# Design review: a nanobody against PqqC

The target is bacterial PqqC, an enzyme of pyrroloquinoline quinone biosynthesis.

Target sequence: MANTELLARIDAAIAEKSLLKHPFYQGWQAGKLSREALQLYAAQYYRHVEAFPKHLRVLAARTEGPLQGLIRENLAEEENLEGSHPKLWRDFAAAVGVGEDDITCCPALPGTQAVVQTFREICGDRPVAEAVAALYAYEAQVPEIATTKIDGLKNFYGVTQSEGLAYFTVHEEADKAHRAAWRGWLEEHADGNEEEILATTNEVLDALWGALDAVHCEKQEVRM

Starting nanobody (VHH) sequence: EVQLQASGGGFVQPGGSLRLSCAASGSTFSVFVIGWFRQAPGKEREFVSAILTFGSDISYYADSVKGRFTISRDNSKNTVYLQMNSLRAEDTATYYCAPVKPGKRASEYDYWGQGTQVTVSS

Predicted starting complex, target first:
Amino acid sequence: MANTELLARIDAAIAEKSLLKHPFYQGWQAGKLSREALQLYAAQYYRHVEAFPKHLRVLAARTEGPLQGLIRENLAEEENLEGSHPKLWRDFAAAVGVGEDDITCCPALPGTQAVVQTFREICGDRPVAEAVAALYAYEAQVPEIATTKIDGLKNFYGVTQSEGLAYFTVHEEADKAHRAAWRGWLEEHADGNEEEILATTNEVLDALWGALDAVHCEKQEVRM
Amino acid sequence: EVQLQASGGGFVQPGGSLRLSCAASGSTFSVFVIGWFRQAPGKEREFVSAILTFGSDISYYADSVKGRFTISRDNSKNTVYLQMNSLRAEDTATYYCAPVKPGKRASEYDYWGQGTQVTVSS
Repeated sequence: MANTELLARIDAAIAEKSLLKHPFYQGWQAGKLSREALQLYAAQYYRHVEAFPKHLRVLAARTEGPLQGLIRENLAEEENLEGSHPKLWRDFAAAVGVGEDDITCCPALPGTQAVVQTFREICGDRPVAEAVAALYAYEAQVPEIATTKIDGLKNFYGVTQSEGLAYFTVHEEADKAHRAAWRGWLEEHADGNEEEILATTNEVLDALWGALDAVHCEKQEVRM
Repeated sequence: EVQLQASGGGFVQPGGSLRLSCAASGSTFSVFVIGWFRQAPGKEREFVSAILTFGSDISYYADSVKGRFTISRDNSKNTVYLQMNSLRAEDTATYYCAPVKPGKRASEYDYWGQGTQVTVSS
């Protein structure tokens, strides 16, 4: 039995809390994000990038059959032999002036900690349909976000070399396949409490917004 | 708050066709998924179809209408259409369009204006 109305509701939640509506990405898109905000983002968001394969690994360990296969395929892409995604992020960070020491010495902001913990709890402890909805809510947005980031970096921030853009070019394509896989599974196999699935979807969207709030607010202090 | 107005209903014989329109007024660009719903007398309102109003052409159909109904949009006119083909008696209902709300199933929606009556009779 298809879960078509549930999918329409999940997509409505994602659209209402689209990350591209956040002032941080609006500033990136318009070239109005300060270099300091971009650098802080590169250092802070690395923690989410580094943790994401770990979340997939934990979820894979508690699933089986076709779903485990989908999770393992996503995990294998994240650990691609030509460059792991955390490595590709560090190449981006270097391109905007953030070195390894800056990443490791910079304490995690509460919003950064919250997004990492939210995915950890969902993937580790929540019903599987909620975990897949959370992964979908994030990865469904990534291709368009990646395009926006590439354009902004090239047009406004002087990042034109392939090494500094590789994280985003890989995700621009790869996450189209990932979102299709999660969506197909949710449509065909999602079961359980739809209200809880939508609540978890909103929880992840709020956590992702909170991570952007933390980086945006830290660098948007107004002199009065 | 967006206002959505359904229109285009009427009387039709079984096997016939109708096209419904959902025209938006007010602040329409805050609505990203528009749905069609229907309510027959004495029954709960049920989901029929939905469409994203931007980006990719992603559409949703209830099993009872798949292959017979087609949803589409014309963003230059702020309008969503429901082309209903191969109509059956059980499609007789008042049809409504409304934003898809993540927190509510079709049976839990309040009205947003008048619906449009579709009557399929032999």

The site is mostly helical and centres on target residues T4 to E16, where the small side chains of A8, A12 and A13 lie among the charged E5, R9, D11 and E16. Helical residues farther along the chain, including R183, flank this stretch. The binder meets it with all three CDR loops and framework residues F47 and Y60.

All structures and outcomes here are computed rather than measured, and real binding may differ. Each candidate is built on and compared with the parent sequence, the best design up to that point.

## 1. P102R

Binder P102, in CDR3, rests against target A12, A13 and E16, and its backbone hydrogen-bonds to R9. Introducing P102R sharply lowers predicted affinity. The candidate has no reliable placement on the target, perhaps because a long, flexible arginine cannot reproduce the compact fit of proline.

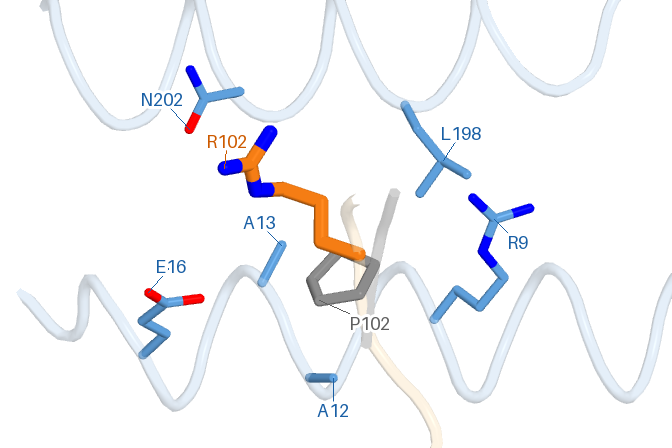
P102R, with the old side chain in gray, the new one in orange, and target residues including R9, A12 and E16 in blue. These views use one predicted model apiece and draw its polar contacts as dashes; the discussion ignores those that don't recur across predictions.

## 2. P102V

Valine, small and nonpolar, replaces the same proline over target A12 and A13. The P102V variant is predicted to engage the target far less strongly than the parent sequence. No dependable complex emerges, suggesting that similar size and hydrophobicity are not enough here.

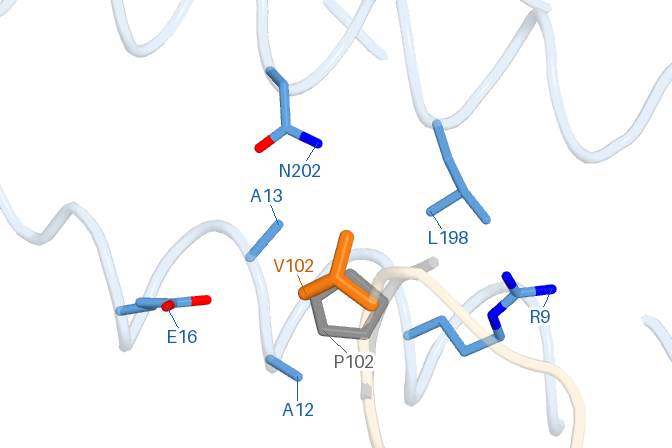
P102V beside target A12, A13 and E16.

## 3. F32R and P102D

Arginine replaces CDR1 residue F32, which touches target A15 and K21, while aspartate replaces P102 against the helix. Modelled binding strength seems much lower than for the parent sequence. The binding geometry is uncertain. Both replacements put charge where nonpolar rings sat, and their effects cannot be separated.

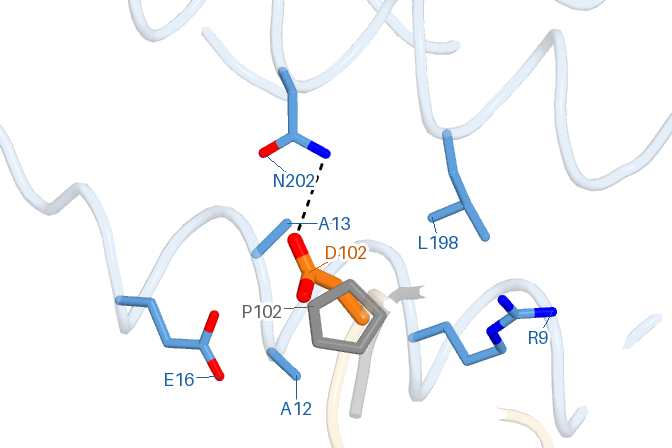
P102D near target R9, A12 and E16.

## 4. V33R

Binder V33, in CDR1, sits against target A12. Here V33R greatly lowers computed binding. No convincing arrangement is found, plausibly because the space over the alanine cannot hold a large, charged side chain.

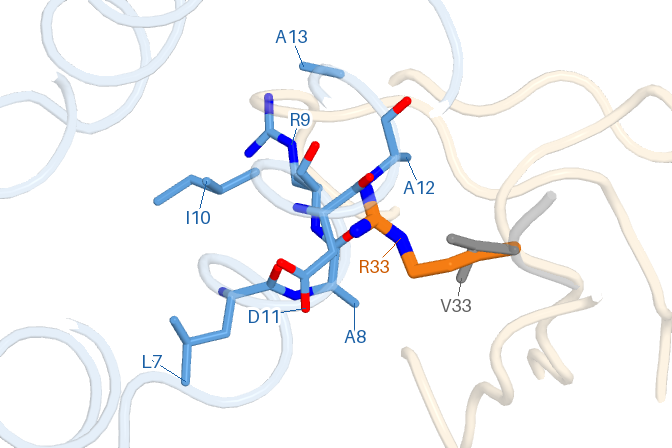
V33R laid onto the parent's pose, near target A8, D11 and A12.

## 5. P102M and G103W

Methionine replaces P102 over target A12 and A13, and tryptophan replaces its CDR3 neighbour G103, which only grazes target R9. The likely effect is that binding gets much weaker. New contacts cannot be assigned. Proline and glycine both have unusual backbone preferences, so either replacement could distort the loop.

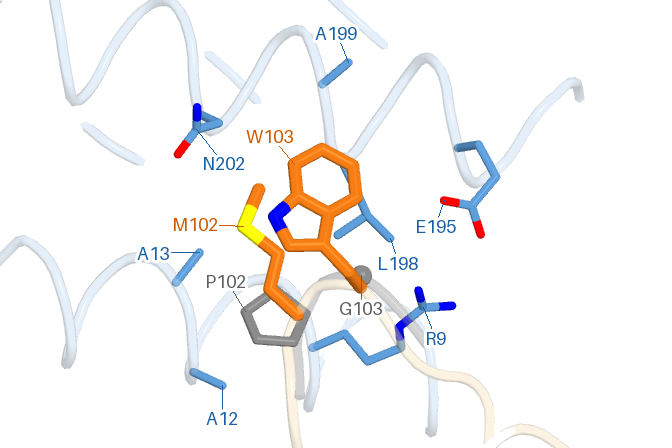
P102M and G103W with target R9, A12, A13 and L198.

## 6. I58G and P102L

Glycine replaces CDR2 residue I58, in marginal contact with target R183, and leucine replaces the helix-facing P102. With this pair, the binder is expected to hold the target far less firmly. Its position is unresolved. Losing proline may be enough to explain this, though I58G could contribute.

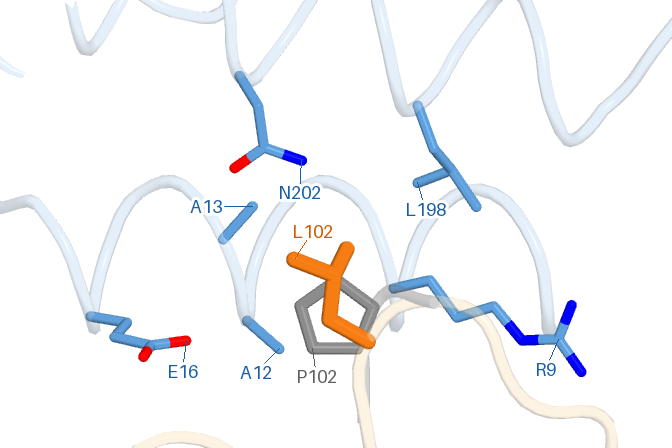
P102L among target A12, A13 and E16.

## 7. P102E

Glutamate takes the place of P102, which lies between target R9 and E16. Introducing P102E lowers predicted affinity, though less severely than the earlier proline replacements. Attraction to R9 might soften the loss, but no trustworthy structure is available to show it.

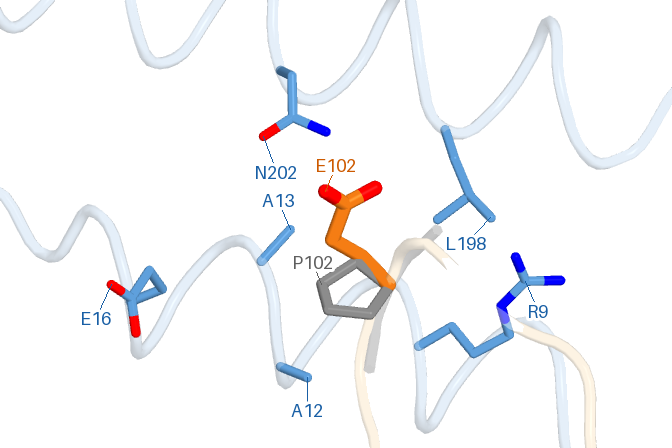
P102E with target R9, A13 and E16.

## 8. F54W and P102I

CDR2 residue F54, which contacts target A15, grows to tryptophan, while P102, over A12 and A13, becomes isoleucine. This variant is modelled as engaging the target much less strongly than the parent sequence. It finds no clear seat, as with the other proline replacements, so little can be concluded about F54W.

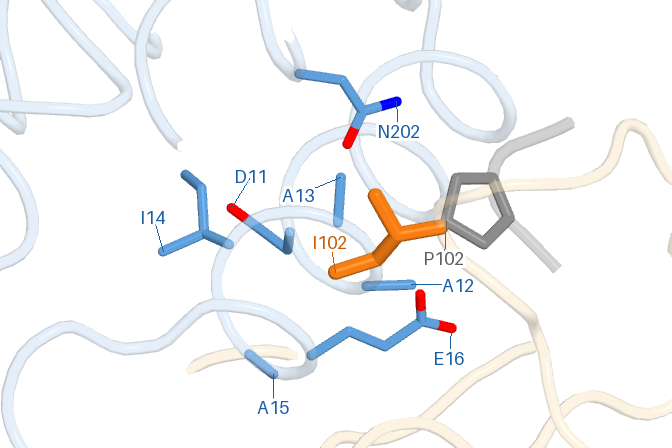
P102I overlaid on the parent's pose, with target A12, A13 and E16.

## 9. F32V

Valine replaces the binder's F32 ring next to target A15 and K21. Predicted binding strength seems about level with the parent sequence. V32 makes no consistent target contact, which suggests the ring's contacts add little. The starting design remains the parent.

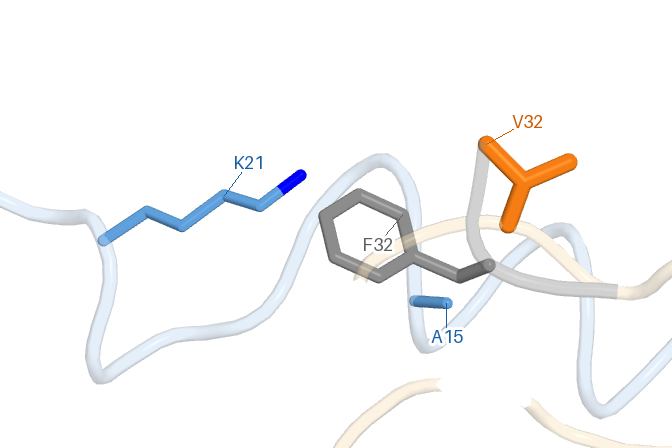
F32V beside target A15 and K21.

## 10. G55F and K101R

Binder G55, in CDR2, has no stable contact, and K101, in CDR3, just brushes target R9. Here G55F and K101R together raise predicted binding, and both are carried forward.

F55 now lies against target E144, while R101 stays as peripheral as the lysine. Added contact from the aromatic ring is the likelier explanation, although neither replacement is tested alone.

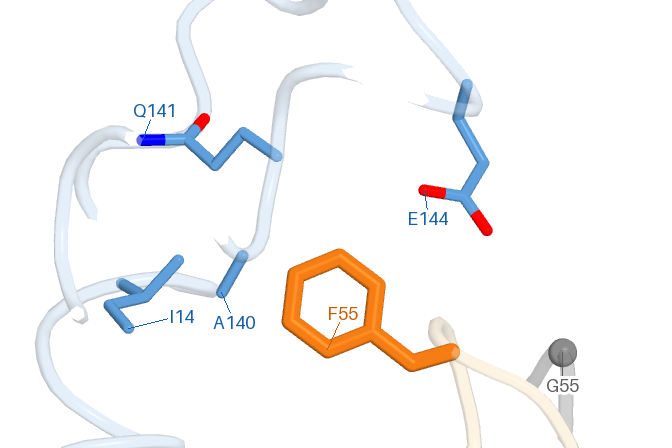
G55F with target I14, A140 and E144.

## 11. K104R and R105P

In CDR3, the K104 backbone hydrogen-bonds to target R9. Binder R105 sits near that same positive charge but forms a salt bridge with target E194. The likely effect of K104R with R105P is that modelled binding gets weaker, so neither is kept.

P105 settles against R9, but the salt bridge and the hydrogen bond from position 104 disappear. Binder V33, F47 and Y60 lose contact with target D11, A8 and R183, respectively. These losses apparently outweigh the relief of charge repulsion, a new backbone bond from R101 to R9, and a contact between F32 and target E16.

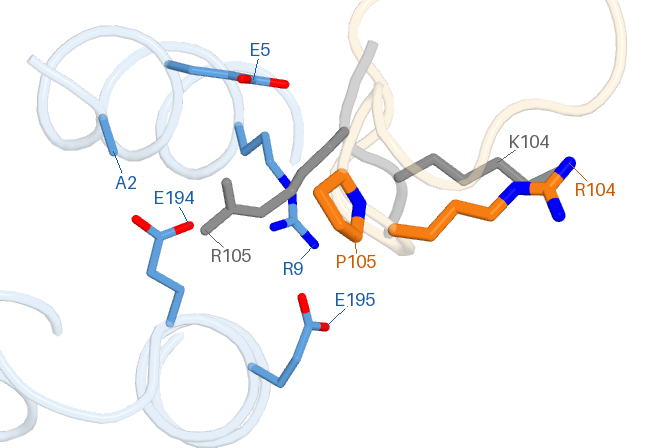
K104R and R105P near target E5, R9 and E194.

## 12. S30N and I58T

CDR1 residue S30 has no lasting target contact, while I58 leans on target R183 in the current parent. With S30N and I58T, the binder is predicted to hold the target more firmly, and both join the parent sequence.

T58 keeps the packing and adds a hydrogen bond to R183. N30 remains uninvolved, so the gain probably comes from threonine, which is branched like isoleucine but carries a hydroxyl.

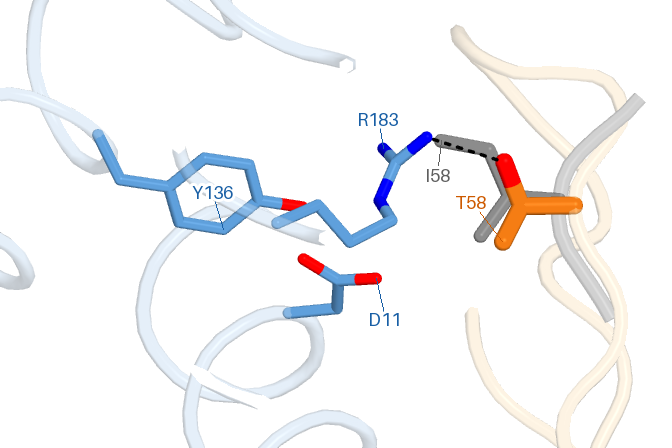
I58T with target D11, Y136 and R183.

## 13. F55G and A106S

Binder F55, resting on target A140 and E144, returns to glycine. CDR3 residue A106, whose backbone bonds to target E5, becomes serine. Introducing the pair lowers expected affinity, and the parent stands.

S106 adds a hydrogen bond to E5 and F32 reaches target E16, but position 55 loses its contacts. V33 also loses its packing against target D11, and target R183 loses both T58 packing and its hydrogen bond with Y60. This supports a role for the F55 ring without isolating it.

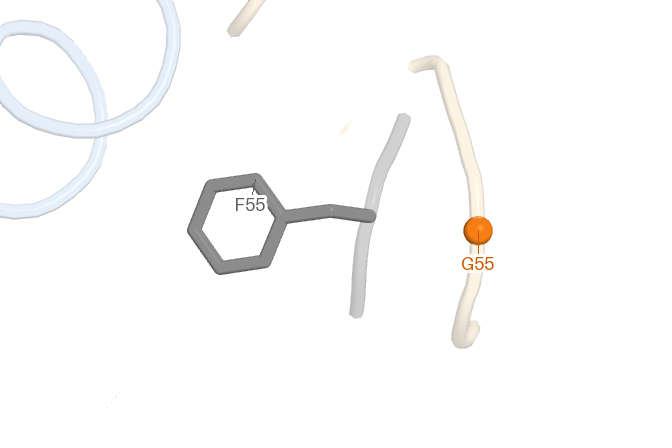
F55G, with the parent laid onto the new pose and no target residue near enough to draw.

## 14. T58E and V100W

Glutamate replaces T58, the partner of target R183, and tryptophan replaces CDR3 residue V100, nestled against target A8, R9 and A12. In the prediction, this variant engages the target far less strongly than the parent sequence and is dropped. No well-defined complex results. Tryptophan may be too bulky for this close approach to the helix, though T58E could also hurt.

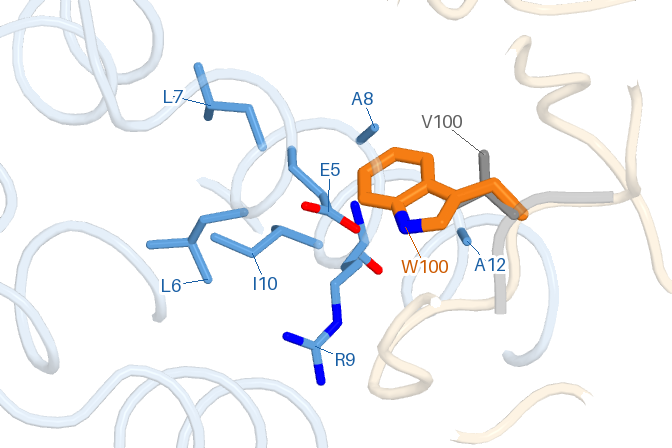
V100W superposed on the parent's pose, near target A8, R9 and A12.

## 15. T58S

Binder T58 both touches and hydrogen-bonds to target R183, and serine keeps its hydroxyl while removing its methyl group. Computed binding strength seems lower than for the parent sequence, so threonine stays.

The hydrogen bond survives, but packing against R183 is lost, as is that of binder Y60 against target D11. The methyl group therefore appears to supply a fit that the hydroxyl alone cannot.

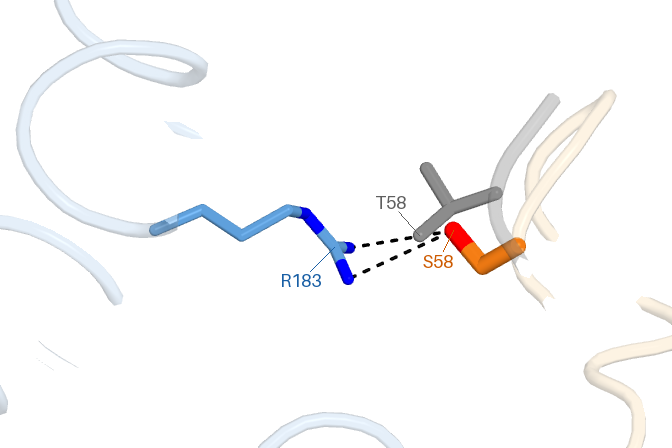
T58S beside target R183.

## 16. L52N

CDR2 residue L52 presents a nonpolar side chain to target D11. Here L52N raises predicted binding and is retained.

N52 keeps the contact and adds a hydrogen bond to D11, probably because an amide suits a carboxylate better than a hydrocarbon does. The gain comes even though F55 loses contact with target E144 and Y60 loses its hydrogen bond to target R183.

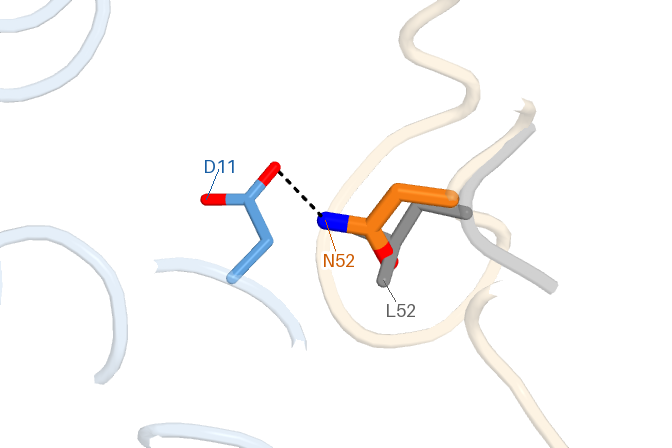
L52N beside target D11.

## The resulting design and what the target favors

The best design carries S30N, L52N, G55F, I58T and K101R. It is predicted to bind far better than the start, with a confidently modelled interface.

Final sequence: EVQLQASGGGFVQPGGSLRLSCAASGSTFNVFVIGWFRQAPGKEREFVSAINTFFSDTSYYADSVKGRFTISRDNSKNTVYLQMNSLRAEDTATYYCAPVRPGKRASEYDYWGQGTQVTVSS

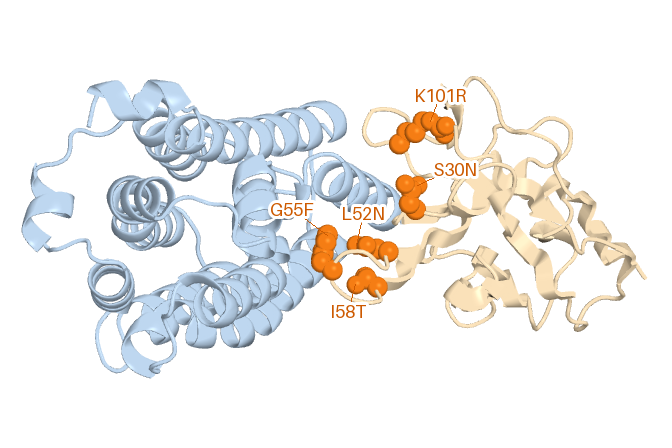
The final complex, with the target in pale blue, the binder in pale orange and the side chains that differ from the start as orange spheres.

The predictions favor compact nonpolar side chains over the target's alanine patch, supplied by binder V33, V100 and P102. CDR3 backbone hydrogen bonds to target E5 and R9 accompany them, while framework aromatics F47 and Y60 cover the beginning of the helix.

In CDR2, they favor an amide at 52 facing target D11, and threonine over serine at 58. T58 still packs against target R183 in the final model, although its hydrogen bond is no longer evident. Phenylalanine at 55 probably helps as well, lying against target D11, I14, Y136, A140 and R179.

Position 32 tolerates valine, but every candidate that replaces P102 fares worse. The predictions also argue against arginine at 33 and, from paired replacements only, against tryptophan at 100 or disturbing K104 and R105.